Student: The target is a bacterial YtoQ family protein: MSDEKRVRDDLIIYAAGEIHSDWRDQLRGHLEELGIDIHVVGPQEVHDRSDSVGEDILGEQPAPVYRDLMGARVNTLRTRVLMQRADVCVAYFGPKYKQWNTALDAGAAIASGVPLILVRSEENVHALKELDALASLTVETLEQAAQAVAYIFE

The starting design is an 87-residue minibinder: GKPELLFEDILPGNTIFAIIRNGDYGYVIFIMDNPVLMFKFDDDGELLEARSVPLPKPLTPEEKRELLDEIMENGDIDKLLDELENQ

Computed backbone of the complex, before any changes:
Amino acid sequence: MSDEKRVRDDLIIYAAGEIHSDWRDQLRGHLEELGIDIHVVGPQEVHDRSDSVGEDILGEQPAPVYRDLMGARVNTLRTRVLMQRADVCVAYFGPKYKQWNTALDAGAAIASGVPLILVRSEENVHALKELDALASLTVETLEQAAQAVAYIFE
Amino acid sequence: GKPELLFEDILPGNTIFAIIRNGDYGYVIFIMDNPVLMFKFDDDGELLEARSVPLPKPLTPEEKRELLDEIMENGDIDKLLDELENQ
């Protein structure tokens, strides 16, 4: 009958946020329900790999602070590479977990000119209100973010 | 005490990206041509504030470096950003 495929094989979302929950799988599910097939990329989600990557590549560091900084540098490079390929960044400021990585990625999207959809829970409204001016869109739920992405690429 | 620079990098568009600890607070700062973007965290890692500090003129690469140097010499990053916003 009708062909309602809206998928573009080369579409990429950079999904910025914590790596402890399944929120990226939830986002993928909403996008699939809306008929959009889009590559969702993001930070390294394997916690041990993310923590160790600096030393895995560059060797043992002389002190713990340098080990942590090396890891941050490698993970920042990863974000830079992936963000340059993204059509849109979805930054998820959820109710749980630390927001350092989300802030890093959201700022990187803004600095790189990548359109930003900000997903923020009620707890973060006050802290993030000035960021609203820099985001292309602010929504409250992952479903709303998926709806916005699906519309953009109809 | 003085702020401590934990990490620095240069992003596209000559944006200076810095992670800074100052007292009980952590800061993630992006010094773009315009604006200066800042995220402030408590020592538990909870986001306290995100600021977008607009500037009357775009910063040159030299001015971005000078701003980071001033942030690192100043013990009150929030006050410096307020002064910058009110130029």

Where do they meet?

Tutor: The binder's strands and loops lie against a mostly helical target surface that includes Trp100, Leu104, Ala111 and Leu134. Its fifth strand hydrogen-bonds through its backbone to target Ala127 and Glu130. All structures and binding outcomes here are predictions, with no measurements behind them.

Student: Binder Phe30, in the third strand, rests against target Leu104 and Gly107. Leucine in its place: keep or toss?

Tutor: Toss; predicted binding worsens. No reliable bound arrangement emerges, so the new contacts are unknown. Perhaps it takes a broad ring to cover the space over glycine, which has no side chain.

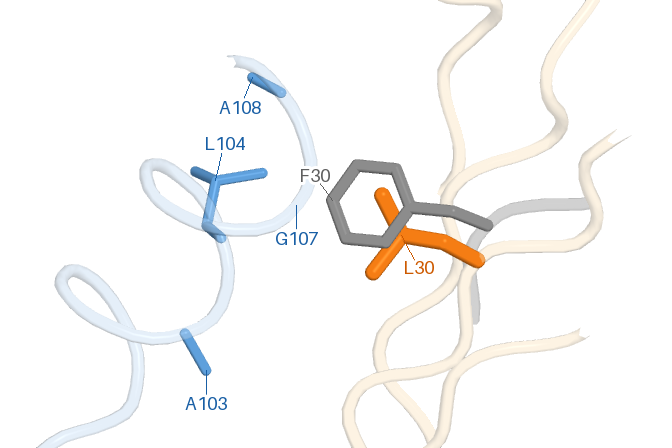
Leucine in place of binder Phe30 near target Leu104 and Gly107, with the old side chain gray, the new one orange and target residues blue. Dashes in these pictures mark polar contacts in a single prediction; some don't hold up in repeat predictions, and the text doesn't count them.

Student: In the same strand, Val28 touches target Trp100. Would isoleucine in its place make the binder better?

Tutor: Probably, yes, by a large margin, making this the best design so far. Ile28 reaches target Leu104 as well as Trp100, and binder Leu37 gains contact with target Leu134. The extra carbon likely fills a hydrophobic gap.

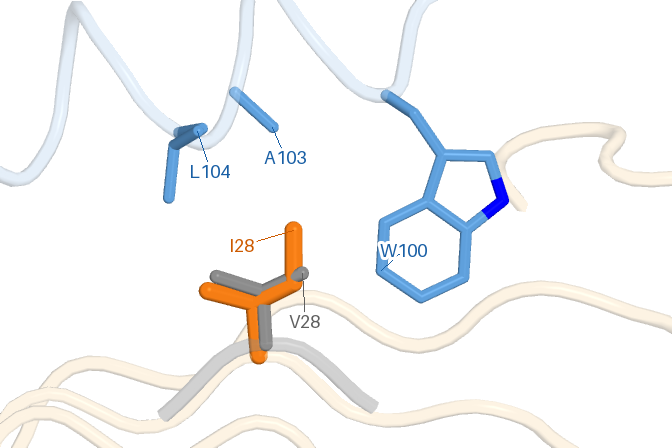
Isoleucine in place of Val28, beside target Trp100, Ala103 and Leu104.

Student: Binder Ile19, in the second strand, also touches target Trp100. Does glutamine in its place leave binding unchanged?

Tutor: No, predicted binding goes up, and the mutation carries forward. Gln19 still lies against Trp100 and adds a hydrogen bond to it, plausibly satisfying the ring's NH group. Binder Phe7 also picks up contact with target Ala72.

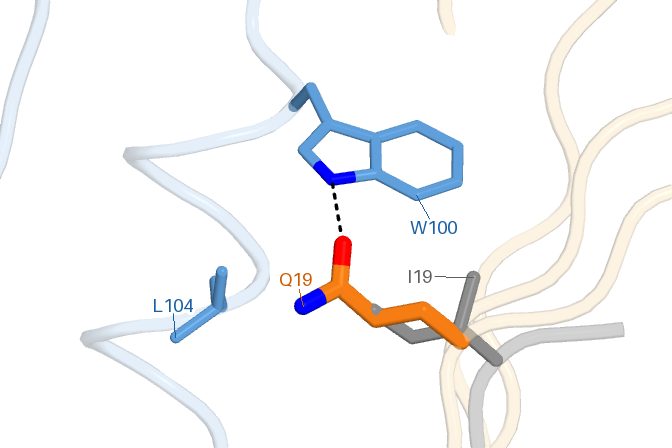
Glutamine in place of Ile19, beside target Trp100 and Leu104.

Student: Arg51, in the binder's fifth strand, only grazes target Glu130. Lysine in its place: keep or toss?

Tutor: Either. Predicted binding is unaffected, so arginine stays. Lysine offers the same charge and the same marginal contact, which probably explains the tie.

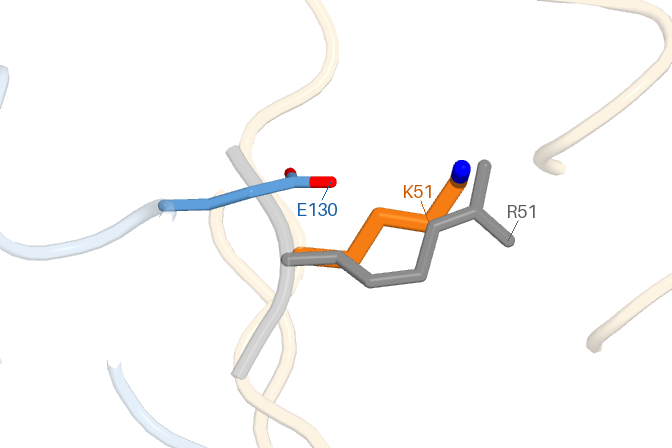
Lysine in place of Arg51, near target Glu130.

Student: Would methionine in place of Pro35, a loop residue resting on target Leu134, make the binder better?

Tutor: Probably not; it looks unchanged, and proline remains. Met35 also meets Leu134, but binder Met32 loses target Ile110, and binder Leu37 loses target Leu131. The longer side chain seems to bring no net gain in packing.

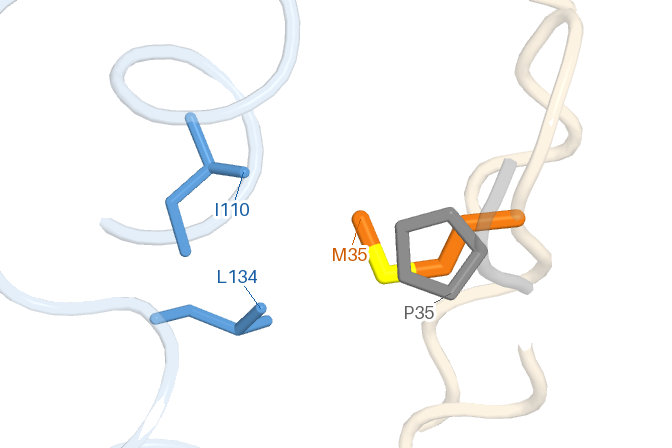
Methionine in place of Pro35, near target Ile110 and Leu134.

Student: Binder Ala50, in the fifth strand, shares a backbone hydrogen bond with target Ala127 and touches Leu128. Does arginine in its place leave binding unchanged?

Tutor: No, predicted binding goes down sharply, so alanine stays. The binder has no dependable placement on the target. With the backbones so close, there is probably little room for a long, charged side chain.

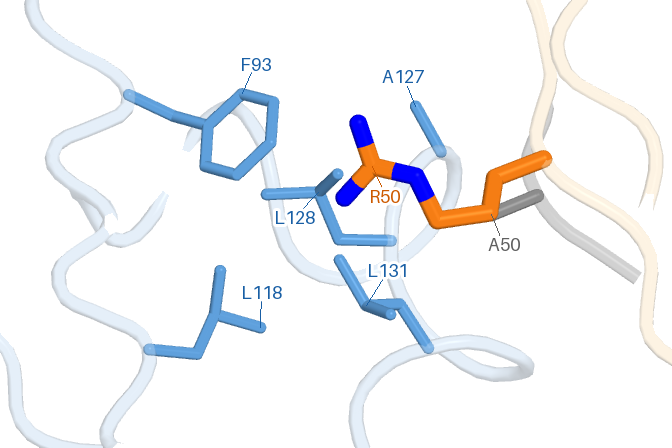
Arginine in place of Ala50, near target Phe93, Ala127, Leu128 and Leu131.

Student: Binder Phe17, in the second strand, contacts target Leu104. Binder Ser52, in the fifth, touches target Leu134 and hydrogen-bonds through its backbone to Glu130. Methionine in place of Phe17 with valine in place of Ser52: keep or toss?

Tutor: Keep; predicted binding improves, and both join the best design so far. Met17 retains Leu104, while Val52 preserves serine's contacts and adds packing against Glu130. Binder Leu11 gains target Ala111, though binder Phe41 loses target Ala103. Snugger nonpolar packing may be responsible, but neither mutation can be credited alone.

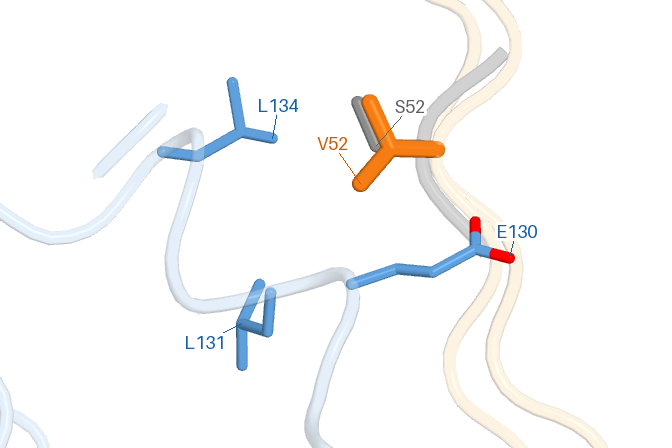
Valine in place of Ser52, beside target Glu130, Leu131 and Leu134.

Student: Asp44, in a binder loop, makes a backbone hydrogen bond to target Lys98. Would tryptophan in its place make the binder better?

Tutor: Probably not; it looks unchanged, so aspartate stays. Trp44 makes the same bond, which presumably depends little on the side chain, and its ring finds no new partner.

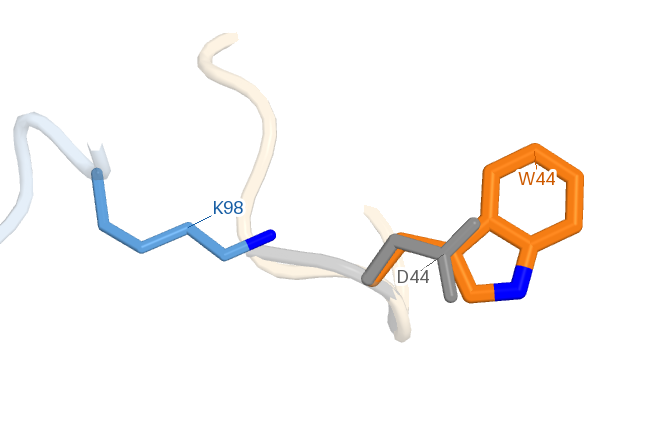
Tryptophan in place of Asp44, near target Lys98.

Student: Does histidine in place of binder Ile28, which lies against target Trp100 and Leu104, leave binding unchanged?

Tutor: Yes, about unchanged in the predictions, and isoleucine remains. His28 keeps both contacts, adds target Ala103 and hydrogen-bonds to Trp100's backbone. However, binder Gln19 loses its hydrogen bond to Trp100 and its contact with Leu104, so gains and losses may cancel.

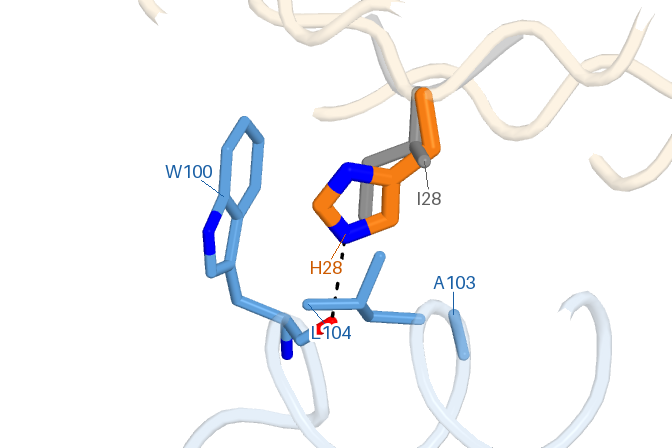
Histidine in place of Ile28, beside target Trp100, Ala103 and Leu104.

Student: Phe7, in the binder's first strand, spreads across target Leu69, Ala72, Arg73 and Thr76. Methionine in its place: keep or toss?

Tutor: Either. Computed binding holds steady, and phenylalanine stays. Met7 merely brushes Ala72 and Thr76, suggesting that this patch contributes less than its extent implies.

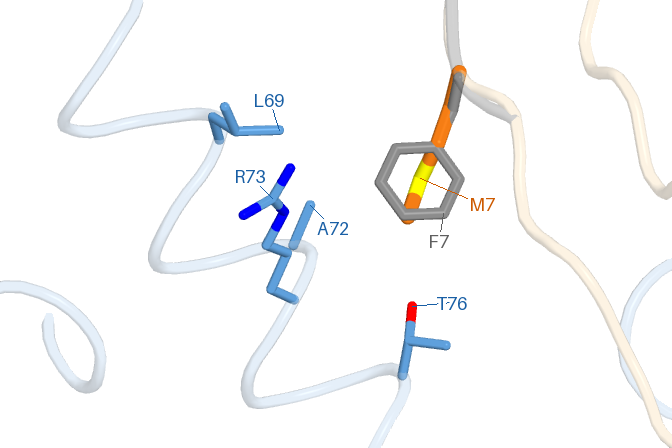
Methionine in place of Phe7, near target Leu69, Ala72, Arg73 and Thr76.

Student: Binder Gln19 and Ile28 both touch target Trp100 and Leu104, with Gln19 hydrogen-bonded to Trp100. Would valine in place of Gln19 and glutamate in place of Ile28 make the binder better?

Tutor: Probably not; it looks far worse, and neither is kept. Val19 touches Trp100 without the hydrogen bond, and Glu28 makes no consistent target contact. Binder Phe7 loses target Arg73 and Thr76, and binder Leu11 loses target Ala111. A charge likely suits this hydrophobic patch poorly, though either mutation could contribute.

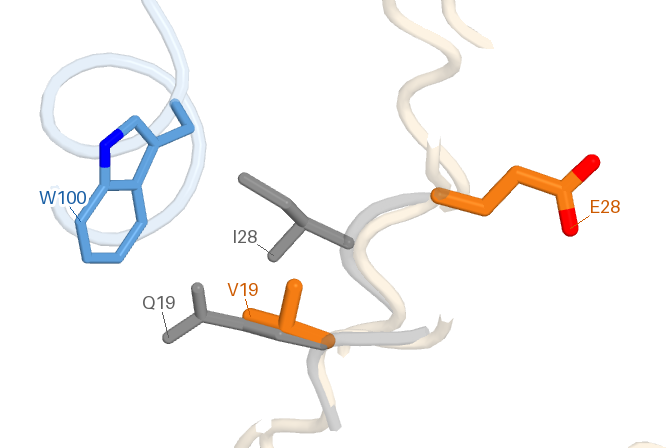
Valine in place of Gln19 and glutamate in place of Ile28 near target Trp100, with the old binder laid onto the new pose.

Student: Binder Met32, in a loop, contacts target Ile110 and Ala111, while Leu80, in the binder's second helix, has no lasting target contact. Does phenylalanine in place of each leave binding unchanged?

Tutor: Yes, modelled binding is about the same, so neither carries forward. Phe32 covers the same residues, and Phe80 stays uninvolved. Binder Phe7 loses target Thr76, and binder Glu46 loses its salt bridge to target Lys98, but binder Glu49 no longer sits near the like-charged target Glu130. These shifts may offset one another.

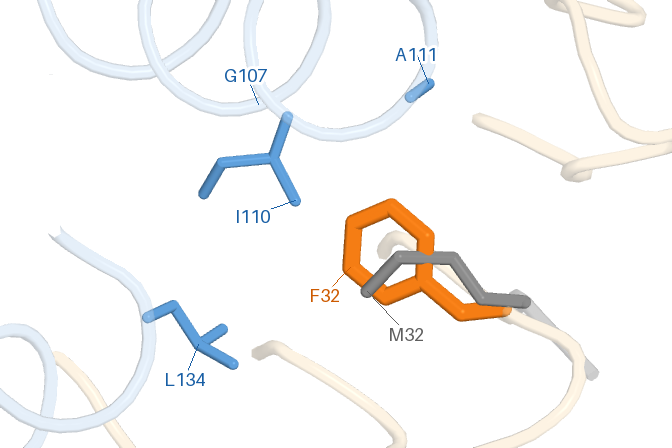
Phenylalanine in place of Met32, near target Gly107, Ile110, Ala111 and Leu134.

Student: Binder Ile28 touches target Trp100 and Leu104, and binder Phe41, in the fourth strand, touches target Gln99 and Trp100. Tyrosine in place of Ile28 with valine in place of Phe41: keep or toss?

Tutor: Toss; predicted binding worsens greatly. Tyr28 keeps both partners, but Val41 reaches only Trp100. Although binder Phe39 gains target Gly107, the Gln19 hydrogen bond disappears, and binder Leu11 and Pro12 lose target Ala111 and Ser112, respectively. Tyrosine may crowd Gln19 while valine leaves a gap, but their effects cannot be separated.

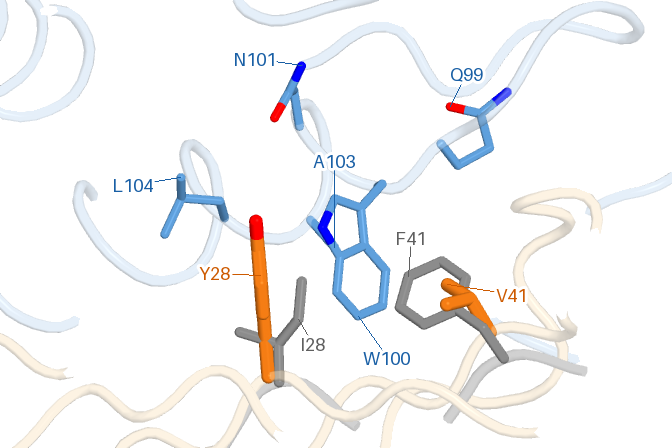
Tyrosine in place of Ile28 and valine in place of Phe41, around target Gln99, Trp100 and Leu104.

Student: Binder Glu49, in the fifth strand, sits near another negative charge, target Glu130. Would tyrosine in its place make the binder better?

Tutor: Probably not; it looks unchanged, and glutamate remains. Tyr49 removes the like-charge pairing and leans on target Ala127, but binder Ala50 loses target Leu128, possibly cancelling any benefit.

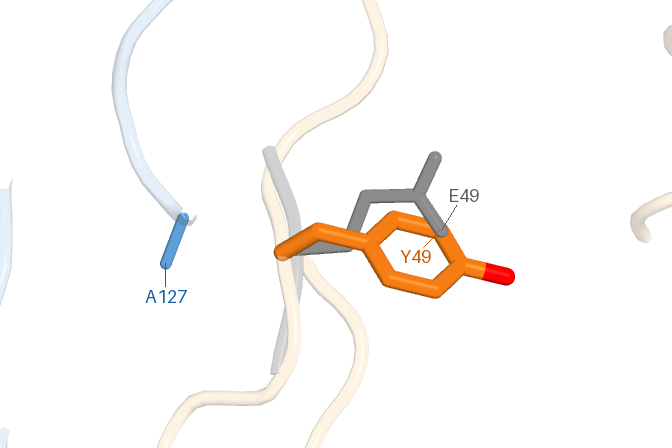
Tyrosine in place of Glu49, beside target Ala127.

Student: Binder Val52 touches target Glu130 and Leu134, with a backbone hydrogen bond to Glu130. Does histidine in its place leave binding unchanged?

Tutor: Yes, expected binding is essentially unchanged, so valine stays. His52 keeps those interactions and adds target Ala133, while binder Leu11 loses target Ala111. The position apparently accepts a larger side chain without rewarding it.

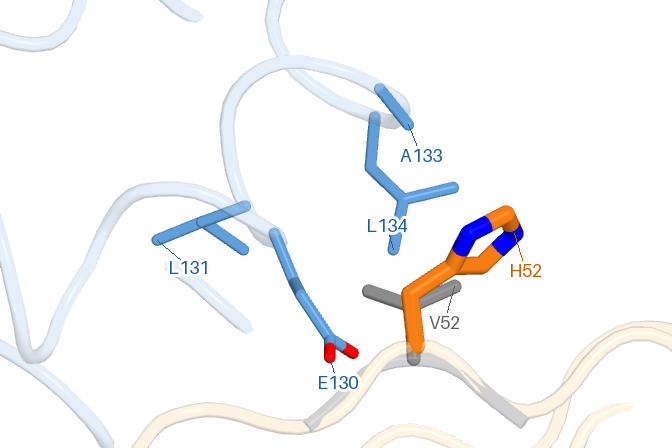
Histidine in place of Val52, beside target Glu130, Ala133 and Leu134.

Student: Which design ranks best overall?

Tutor: The one carrying Met17, Gln19, Ile28 and Val52. It has a confidently modelled interface and is predicted to bind far better than the start: GKPELLFEDILPGNTIMAQIRNGDYGYIIFIMDNPVLMFKFDDDGELLEARVVPLPKPLTPEEKRELLDEIMENGDIDKLLDELENQ

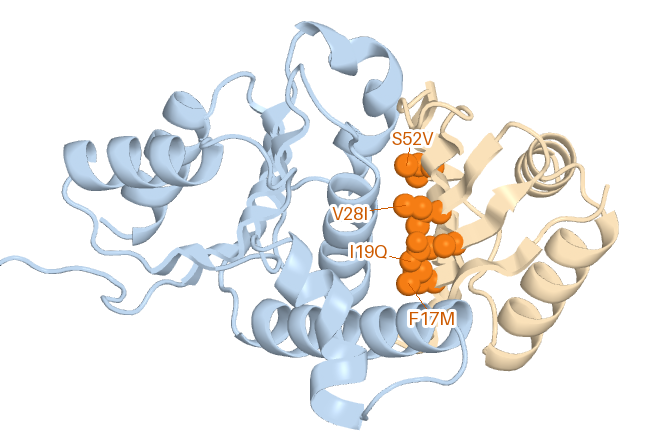
The whole final complex, with the target pale blue, the binder pale orange and side chains that differ from the start as orange spheres.

Student: What does this target want from a binder?

Tutor: The predictions favor close packing around target Trp100 and Leu104. On the binder, that means isoleucine or histidine at 28, a hydrogen-bonding glutamine at 19, and phenylalanine over leucine at 30, with Phe39 and Phe41 packed alongside. Along target Ala127 to Leu134, they favor backbone hydrogen bonds from a small binder residue at 50 and from valine or histidine at 52, with valine's benefit shown only alongside Met17.

They argue against arginine at binder position 50, and against pairing Glu28 with Val19 or Tyr28 with Val41. The mutations tried at binder positions 7, 32, 35, 44, 49, 51 and 80 make little predicted difference, so the fit around the target's tryptophan and the snug site at binder Ala50 deserve the most care.